A protein surface that mixes exposed leucines, valines and prolines with histidines and charged groups poses an awkward chemical problem: a partner has to cover the greasy parts without stranding the polar ones. The site here, made of helices and loops, belonged to a Toprim domain-containing protein from Sulfoacidibacillus, and the partner was an 81-residue helical minibinder. Every structure and binding effect below was computed, and none was measured.

Target sequence: MHSVIIVEGKHDKERLSPLVNAETVILCTYGIPTHDHLMELKTTIGDAQVYIFTDHDRAGRRIRGILNEEFPDAVHLHTKAEYGGVENTPLVYLTHILERYELLAETNERHM

Starting binder: NLLEEANELLPEEDRRFFITTLRAAAIYIEKKTAGASREVYISKEKAKRKLAQDVLEKLIKGELTEDDVIAEFDKFIKELQ

The two are predicted to dock like this:
């Protein structure tokens, strides 16, 4: 089963991309999604497990509410408000979130 | 070794936190050294191990919070540039 993380913007996606495993796709709303964009997301997502990872500010909470209506079985991921958004969240903190939900990339040790 | 010390001397929750933190550093060492020599990779891994040992000692003594540890390793990762 594939997983999808929905974030707000390009910088959030860039922050998470090095950390996620190969089975996980990151999609952006790029602000408050239109009806047409929501339909496009639903088509792209299909039956994948959805993780909603928007910020704690007013816009992020509104986007999360809209996404929750469309994806009621989604898992909700949260950063801390003091970090100032997903794109500014310490990489170690993001790693802990992703590990908890089995979304974390695997590490390879070099042989030598 | 560090993993054996963590397993013996930390509660399970602290041990899991410590191990996951080391995985974050390892992921970024792999990404940042992908085109580098083996000597550069070994140097970064040694630095990670030294930081990890210092952090483990302080965790055992109750001298660091989880936020302190996150900040220390986030700084380490940023300095891999």
């Amino acid at each position: 089963m594939h997983s999808v993380i929905i974030v707000e913007g390009k910088h959030d996606k860039e922050r998470l991309s090095p950390l996620v495993n190969a089975e996980t796709v990151i999609l952006c709303t790029y602000g408050i999604p239109t009806h047409d964009h929501l339909m496009e997301l639903k088509t792209t997502i299909g039956d994948a497990q959805v993780y909603i990872f928007t910020d704690h500010d007013r816009a992020g909470r509104r986007i999360r509410g809209i996404l929750n209506e469309e994806f009621p079985d989604a898992v909700h991921l949260h950063t801390k408000a003091e970090y100032g958004g997903v794109e500014n969240t310490p990489l170690v903190y993001l790693t802990h979130i992703l590990e908890r939900y089995e979304l974390l990339a695997e590490t390879n040790e070099r042989h030598m | 070794n560090l993993l054996e010390e963590a397993n013996e001397l930390l509660p399970e929750e602290d041990r899991r936190f410590f191990i996951t933190t080391l995985r974050a550093a390892a992921i970024y060492i792999e990404k940042k050294t992908a085109g580098a020599s083996r000597e550069v990779y070994i140097s970064k891994e040694k630095a990670k191990r030294k930081l990890a040992q210092d952090v483990l000692e302080k965790l055992i003594k109750g001298e660091l919070t989880e936020d302190d540890v996150i900040a220390e390793f986030d700084k380490f990762i940023k300095e891999l540039q």

In the starting model, binder helix 2 lay across target V92, T95, H96 and L104, while helix 4 met the target around P90. A script made replacements in the best design so far, the incumbent, and each new design was compared with that. Residues below are the binder's unless marked as the target's.

Design 1 was R16Q/Y28R. On helix 2, R16 had grazed target E99, and Y28 had rested against target P18, L19 and L91. The short version for this pair: likely worse binding. No reliable complex emerged. A charge on that hydrophobic patch may have been costly, though R16Q could also have contributed.

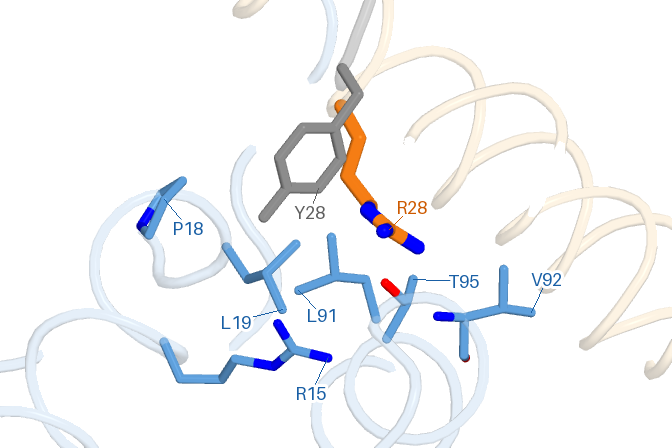
Y28R overlaid on the incumbent's pose near target P18, L19 and L91, with the old side chain gray, the new one orange and target residues blue. In every panel, a dashed line is a polar contact in that particular model; only those that persist from model to model count as bonds in the text.

Design 2 was R38Y/I77F. R38, on helix 3, had no lasting target contact, and I77, on helix 4, only brushed target L91 and V92. When introduced, the pair had little predicted effect on binding, so the incumbent stayed. F77 settled against both target residues and F73 reached target V92, but Y28 left target P18 and L19, and D74 lost a backbone hydrogen bond. Gains and losses may have cancelled.

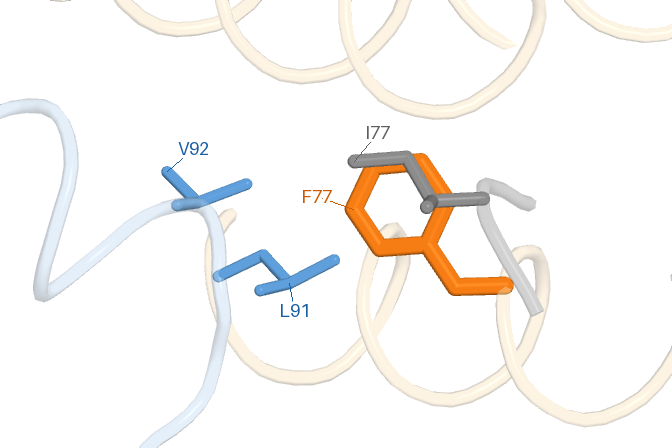
I77F beside target L91 and V92.

Design 3 was F17L alone, replacing a helix 2 ring that lay against target H96. Modelled with the target, this variant was seemingly a much weaker binder. It could not be placed with confidence. Leucine keeps the hydrophobicity but lacks a flat aromatic face, which the histidine probably favored.

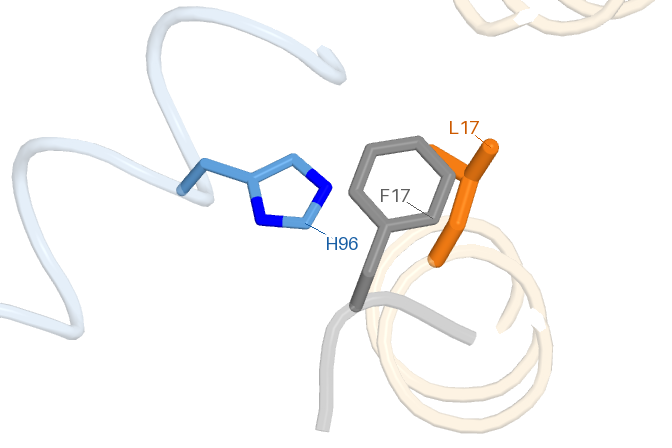
F17L beside target H96.

Design 4, F17L/I70V, also shortened a helix 4 residue that touched target P90, V92 and Y93. In short, binding was likely far worse, again without a dependable pose. Since F17L had done as much alone, this said little about I70V.

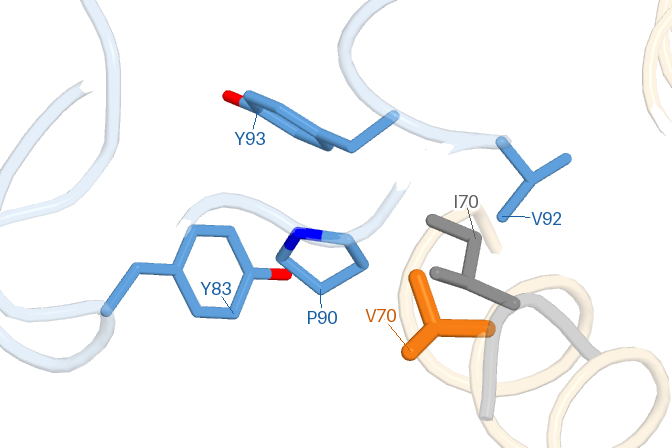
I70V among target Y83, P90, V92 and Y93.

Design 5 was T20H/S37G. T20, on helix 2, nestled among target T95, H96 and E99, while S37 sat in a loop without steady target contact. Together they were predicted to impair binding severely, and the placement became uncertain. Histidine may have been too bulky for that niche, or glycine may have loosened the loop.

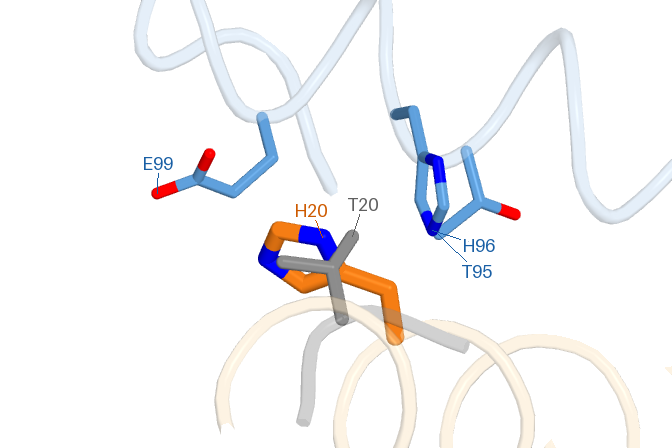
T20H among target T95, H96 and E99.

Design 6 was A26Q/D74E. A26, on helix 2, scarcely reached target T107; D74, on helix 4, touched target P90 and hydrogen-bonded to the backbone of target L91. The modelled variant was seemingly a stronger binder and became the incumbent. Q26 now leaned on target T107. E74 formed a salt bridge with target R15, packed against target P90 and L91, and hydrogen-bonded to the backbone at target L91 and V92. Extra reach plausibly helped at both positions, though neither was tested alone.

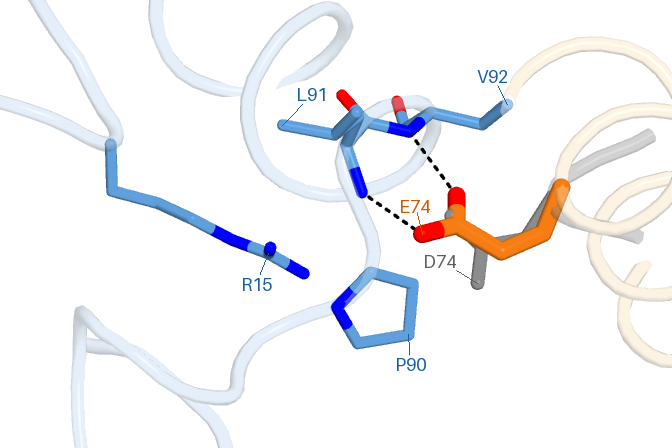
D74E with target R15, P90, L91 and V92.

Design 7 was Y28H, changing only the tyrosine that covered target P18, L19 and L91. The short version: likely worse binding. H28 retained only target L91. A smaller, more polar ring presumably suited this hydrophobic patch less well.

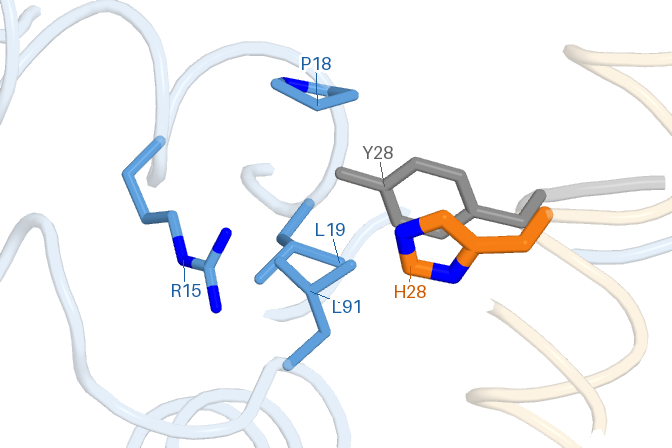
Y28H near target R15, P18, L19 and L91.

Design 8 was T21R/E74W. T21, on helix 2, touched target V92 and hydrogen-bonded to target H96, while E74 held target R15 and the nearby backbone. Introducing both sharply impaired predicted binding and left no credible pose. Tryptophan cannot replace a carboxylate's interactions, and arginine needs much more room than threonine, so either could have been responsible.

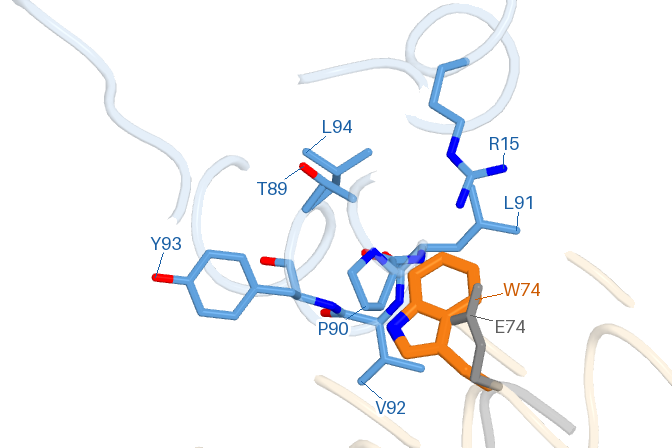
E74W overlaid on the incumbent's pose near target R15, P90, L91 and V92.

Design 9 was A24I/E30D, both on helix 2. A24 sat against target V92 and T95, and E30 hydrogen-bonded to the backbone of target N108. In the modelled complex, this variant looked like a weaker binder. I24 touched target T95 and H96, and D30 made no steady contact. T21, R23 and Q26 also lost their packing on target V92, L104 and T107, respectively. Isoleucine may have wedged the helix away, while aspartate may have been too short.

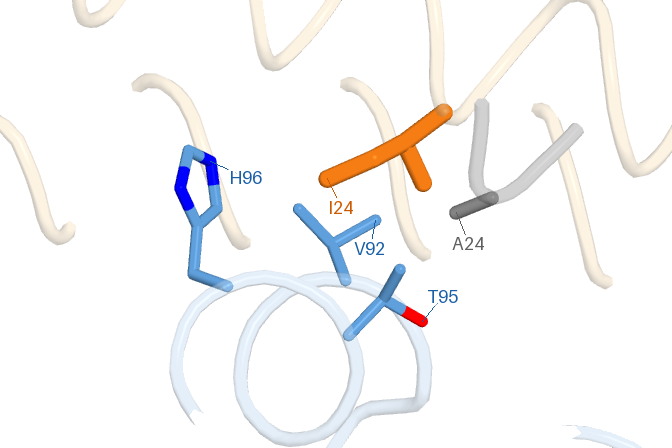
A24I beside target V92, T95 and H96.

Design 10 was R23V/E30V. R23, on helix 2, stretched along target L104 and M112, and E30 had its bond to target N108. Put briefly, binding was likely much worse. No trustworthy complex was found. Valine lacks the reach and polar tip of either residue, and two β-branched residues may also have destabilized the helix.

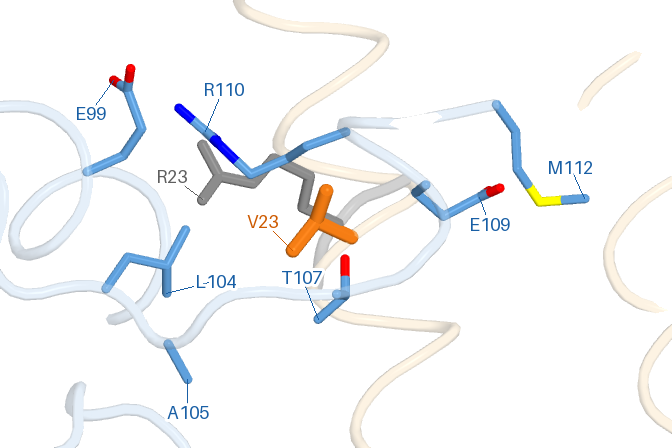
R23V near target L104, T107 and M112.

Design 11 was L22V/R23K. L22, also on helix 2, made only glancing contact with target M112, while R23 lay on target L104 and M112. When introduced, the pair improved predicted binding, giving a new incumbent. V22 and K23 both packed against target M112. On helix 4, E66 gained a salt bridge to target K80 and contact with target Y93, and F73 met target V92. Meanwhile Y28 left target P18 and L19, and E30 lost its hydrogen bond. Trimming both side chains perhaps let the binder settle differently, but the credit could not be divided.

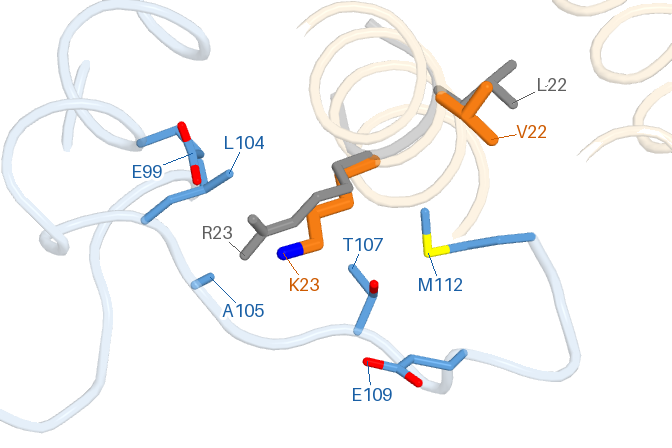
L22V/R23K near target L104, T107 and M112.

Design 12 was A24R/K48S. A24 faced target V92 and T95, and K48, on helix 3, hydrogen-bonded to the backbone of target H111. As modelled, the variant was seemingly a far weaker binder, with no convincing pose. Arginine probably crowded the alanine's space, as isoleucine may have, but serine also gave up the lysine's reach.

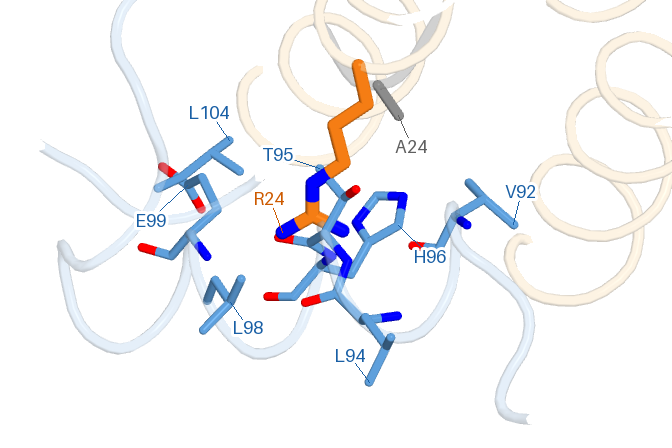
A24R overlaid on the incumbent's pose near target V92, T95 and H96.

Design 13 was V40L, at a helix 3 position with no persistent target contact. The short version for V40L: likely better binding, and it became the incumbent. L40 made no steady contact either, so the interface did not explain the gain. Leucine generally favors helices more than valine does and may have steadied the fold.

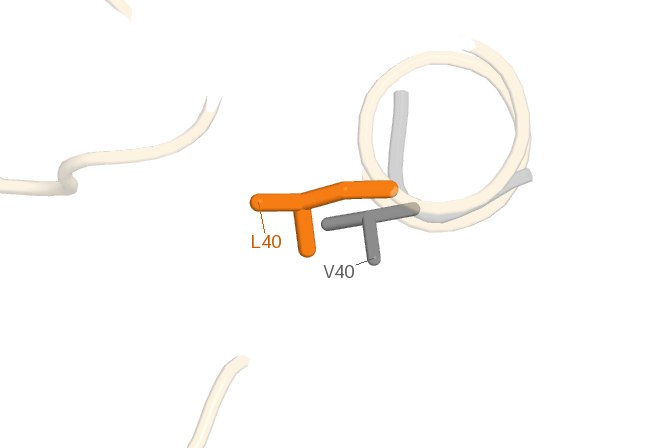
V40L, with no target residue close enough to draw.

Design 14 was Y28M/R49L. Y28 by then rested only on target L91, and R49, on helix 3, had no stable target partner. These replacements were predicted to impair binding greatly, and no pose was reliable. Flexible methionine may have been a poor substitute for the ring, but R49L could equally have been the cause.

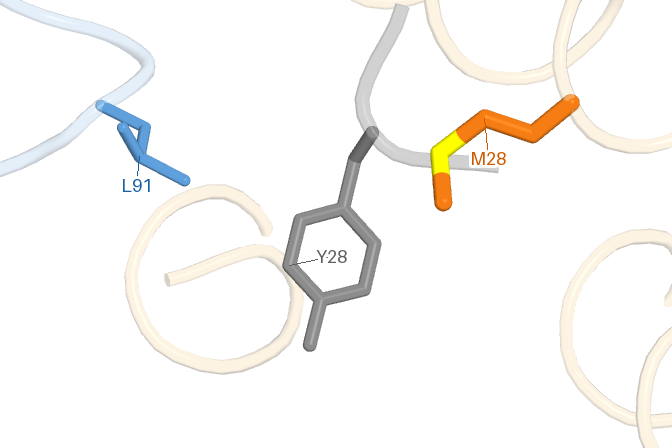
Y28M overlaid on the incumbent's pose beside target L91.

Design 15 was F17I/E45M. F17 lay on target H96, and E45, on helix 3, just skimmed target H111. Modelled in complex, the variant appeared to bind more weakly. I17 still touched target H96, M45 had no steady contact, and R16 and V69 picked up target E99 and V92, respectively. The decline despite added contacts fitted an aromatic preference at position 17, although E45M clouded the comparison.

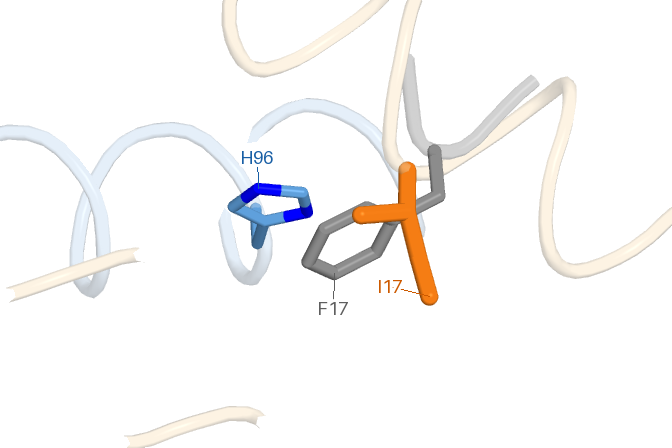
F17I beside target H96.

Design 16 was L3I/K31Y. L3, on helix 1, had no regular target contact, and K31, on helix 2, touched target P18. In short, binding was likely far worse. Y31 kept target P18, while I3 reached target M112 and K23 lost it. Competition for that methionine was possible, but such modest changes hardly explained so large a drop.

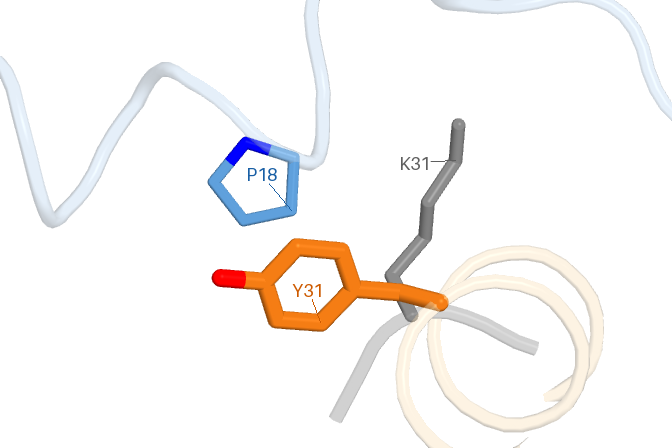
K31Y beside target P18.

Design 17 was L3I/R49L, at two positions lacking steady target contacts. When introduced, they strongly impaired predicted binding. I3 again touched target M112, L49 found no partner, and the contacts offered no clear explanation. Each replacement had now appeared in two much poorer designs, making both suspect without isolating either.

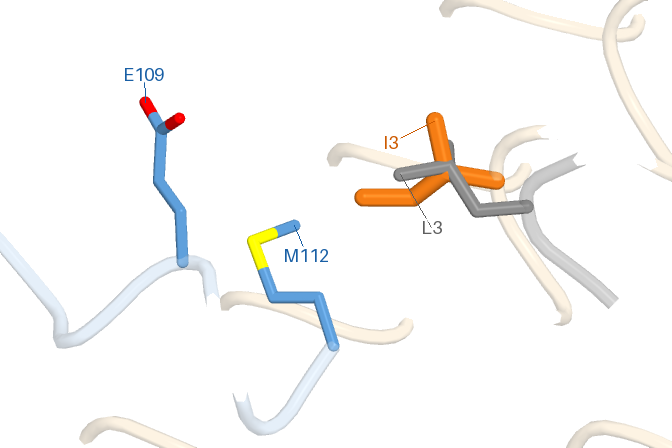
L3I near target E109 and M112.

Design 18 was E8K, a charge reversal on helix 1 where the glutamate had no lasting target contact. The modelled variant was seemingly no different as a binder, and the incumbent stayed. K8 made no steady contact either, so this position was probably too remote for its charge to matter.

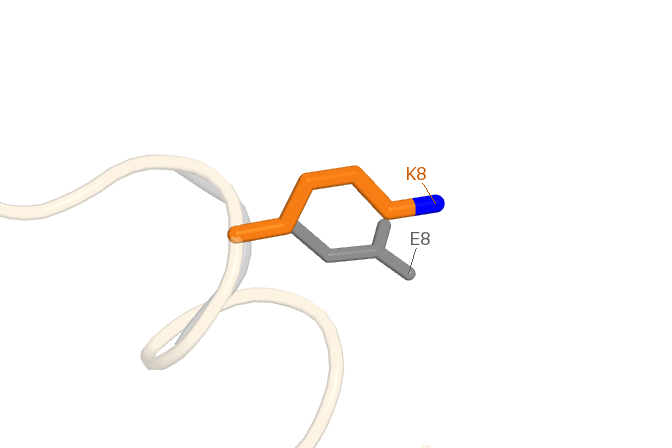
E8K, with no target residue within drawing range.

Design 19 was K48M, replacing the lysine that hydrogen-bonded to the backbone of target H111. The short version: likely far worse binding. M48 made no steady contact and the binder shifted. T21 regained target V92 and Y28 regained target P18 and L19, but K23 lost target M112 and E66 lost target K80 and Y93. Methionine is about as long as lysine but lacks its ammonium group, suggesting that this polar link anchored the pose.

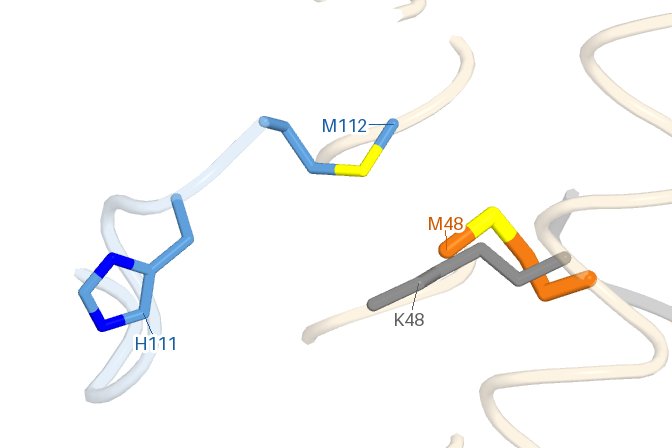
K48M beside target H111 and M112.

The overall best was design 13, carrying L22V/R23K/A26Q/V40L/D74E. It was predicted to bind far better than the starting binder, and its interface was modelled with confidence. In that model K23 also touched target L104, whereas the contacts E74 had made earlier were no longer evident.

Final binder: NLLEEANELLPEEDRRFFITTVKAAQIYIEKKTAGASRELYISKEKAKRKLAQDVLEKLIKGELTEDDVIAEFEKFIKELQ

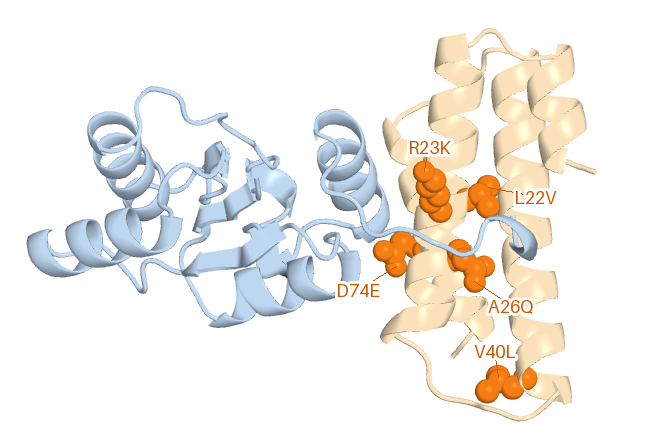
The whole final complex, with the target pale blue, the binder pale orange and side chains that differ from the start as orange spheres.

For this target, the predictions favored helix 2 as the main binding surface, with an aromatic F17 against target H96, a broad ring at 28 over target L91, and a hydrogen-bond donor at 48 long enough to reach the backbone of target H111. Single replacements supported those three, and also leucine at 40, away from the interface.

On less direct evidence, they favored compact T20, T21 and A24 against the target helix bearing V92, T95 and H96, with V22, K23, Q26 and I27 covering target L104, T107 and M112. On helix 4, the favored arrangement had acidic E66 opposite target K80, hydrophobic I70 and F73 near target P90 and V92, and glutamate at 74. The models argued against an aliphatic residue at 17, a smaller polar ring at 28 and a nonpolar tip at 48, and more tentatively against bulk at 20, 21 or 24 and against L3I or R49L. Extra hydrophobic contact did not by itself make a better predicted binder.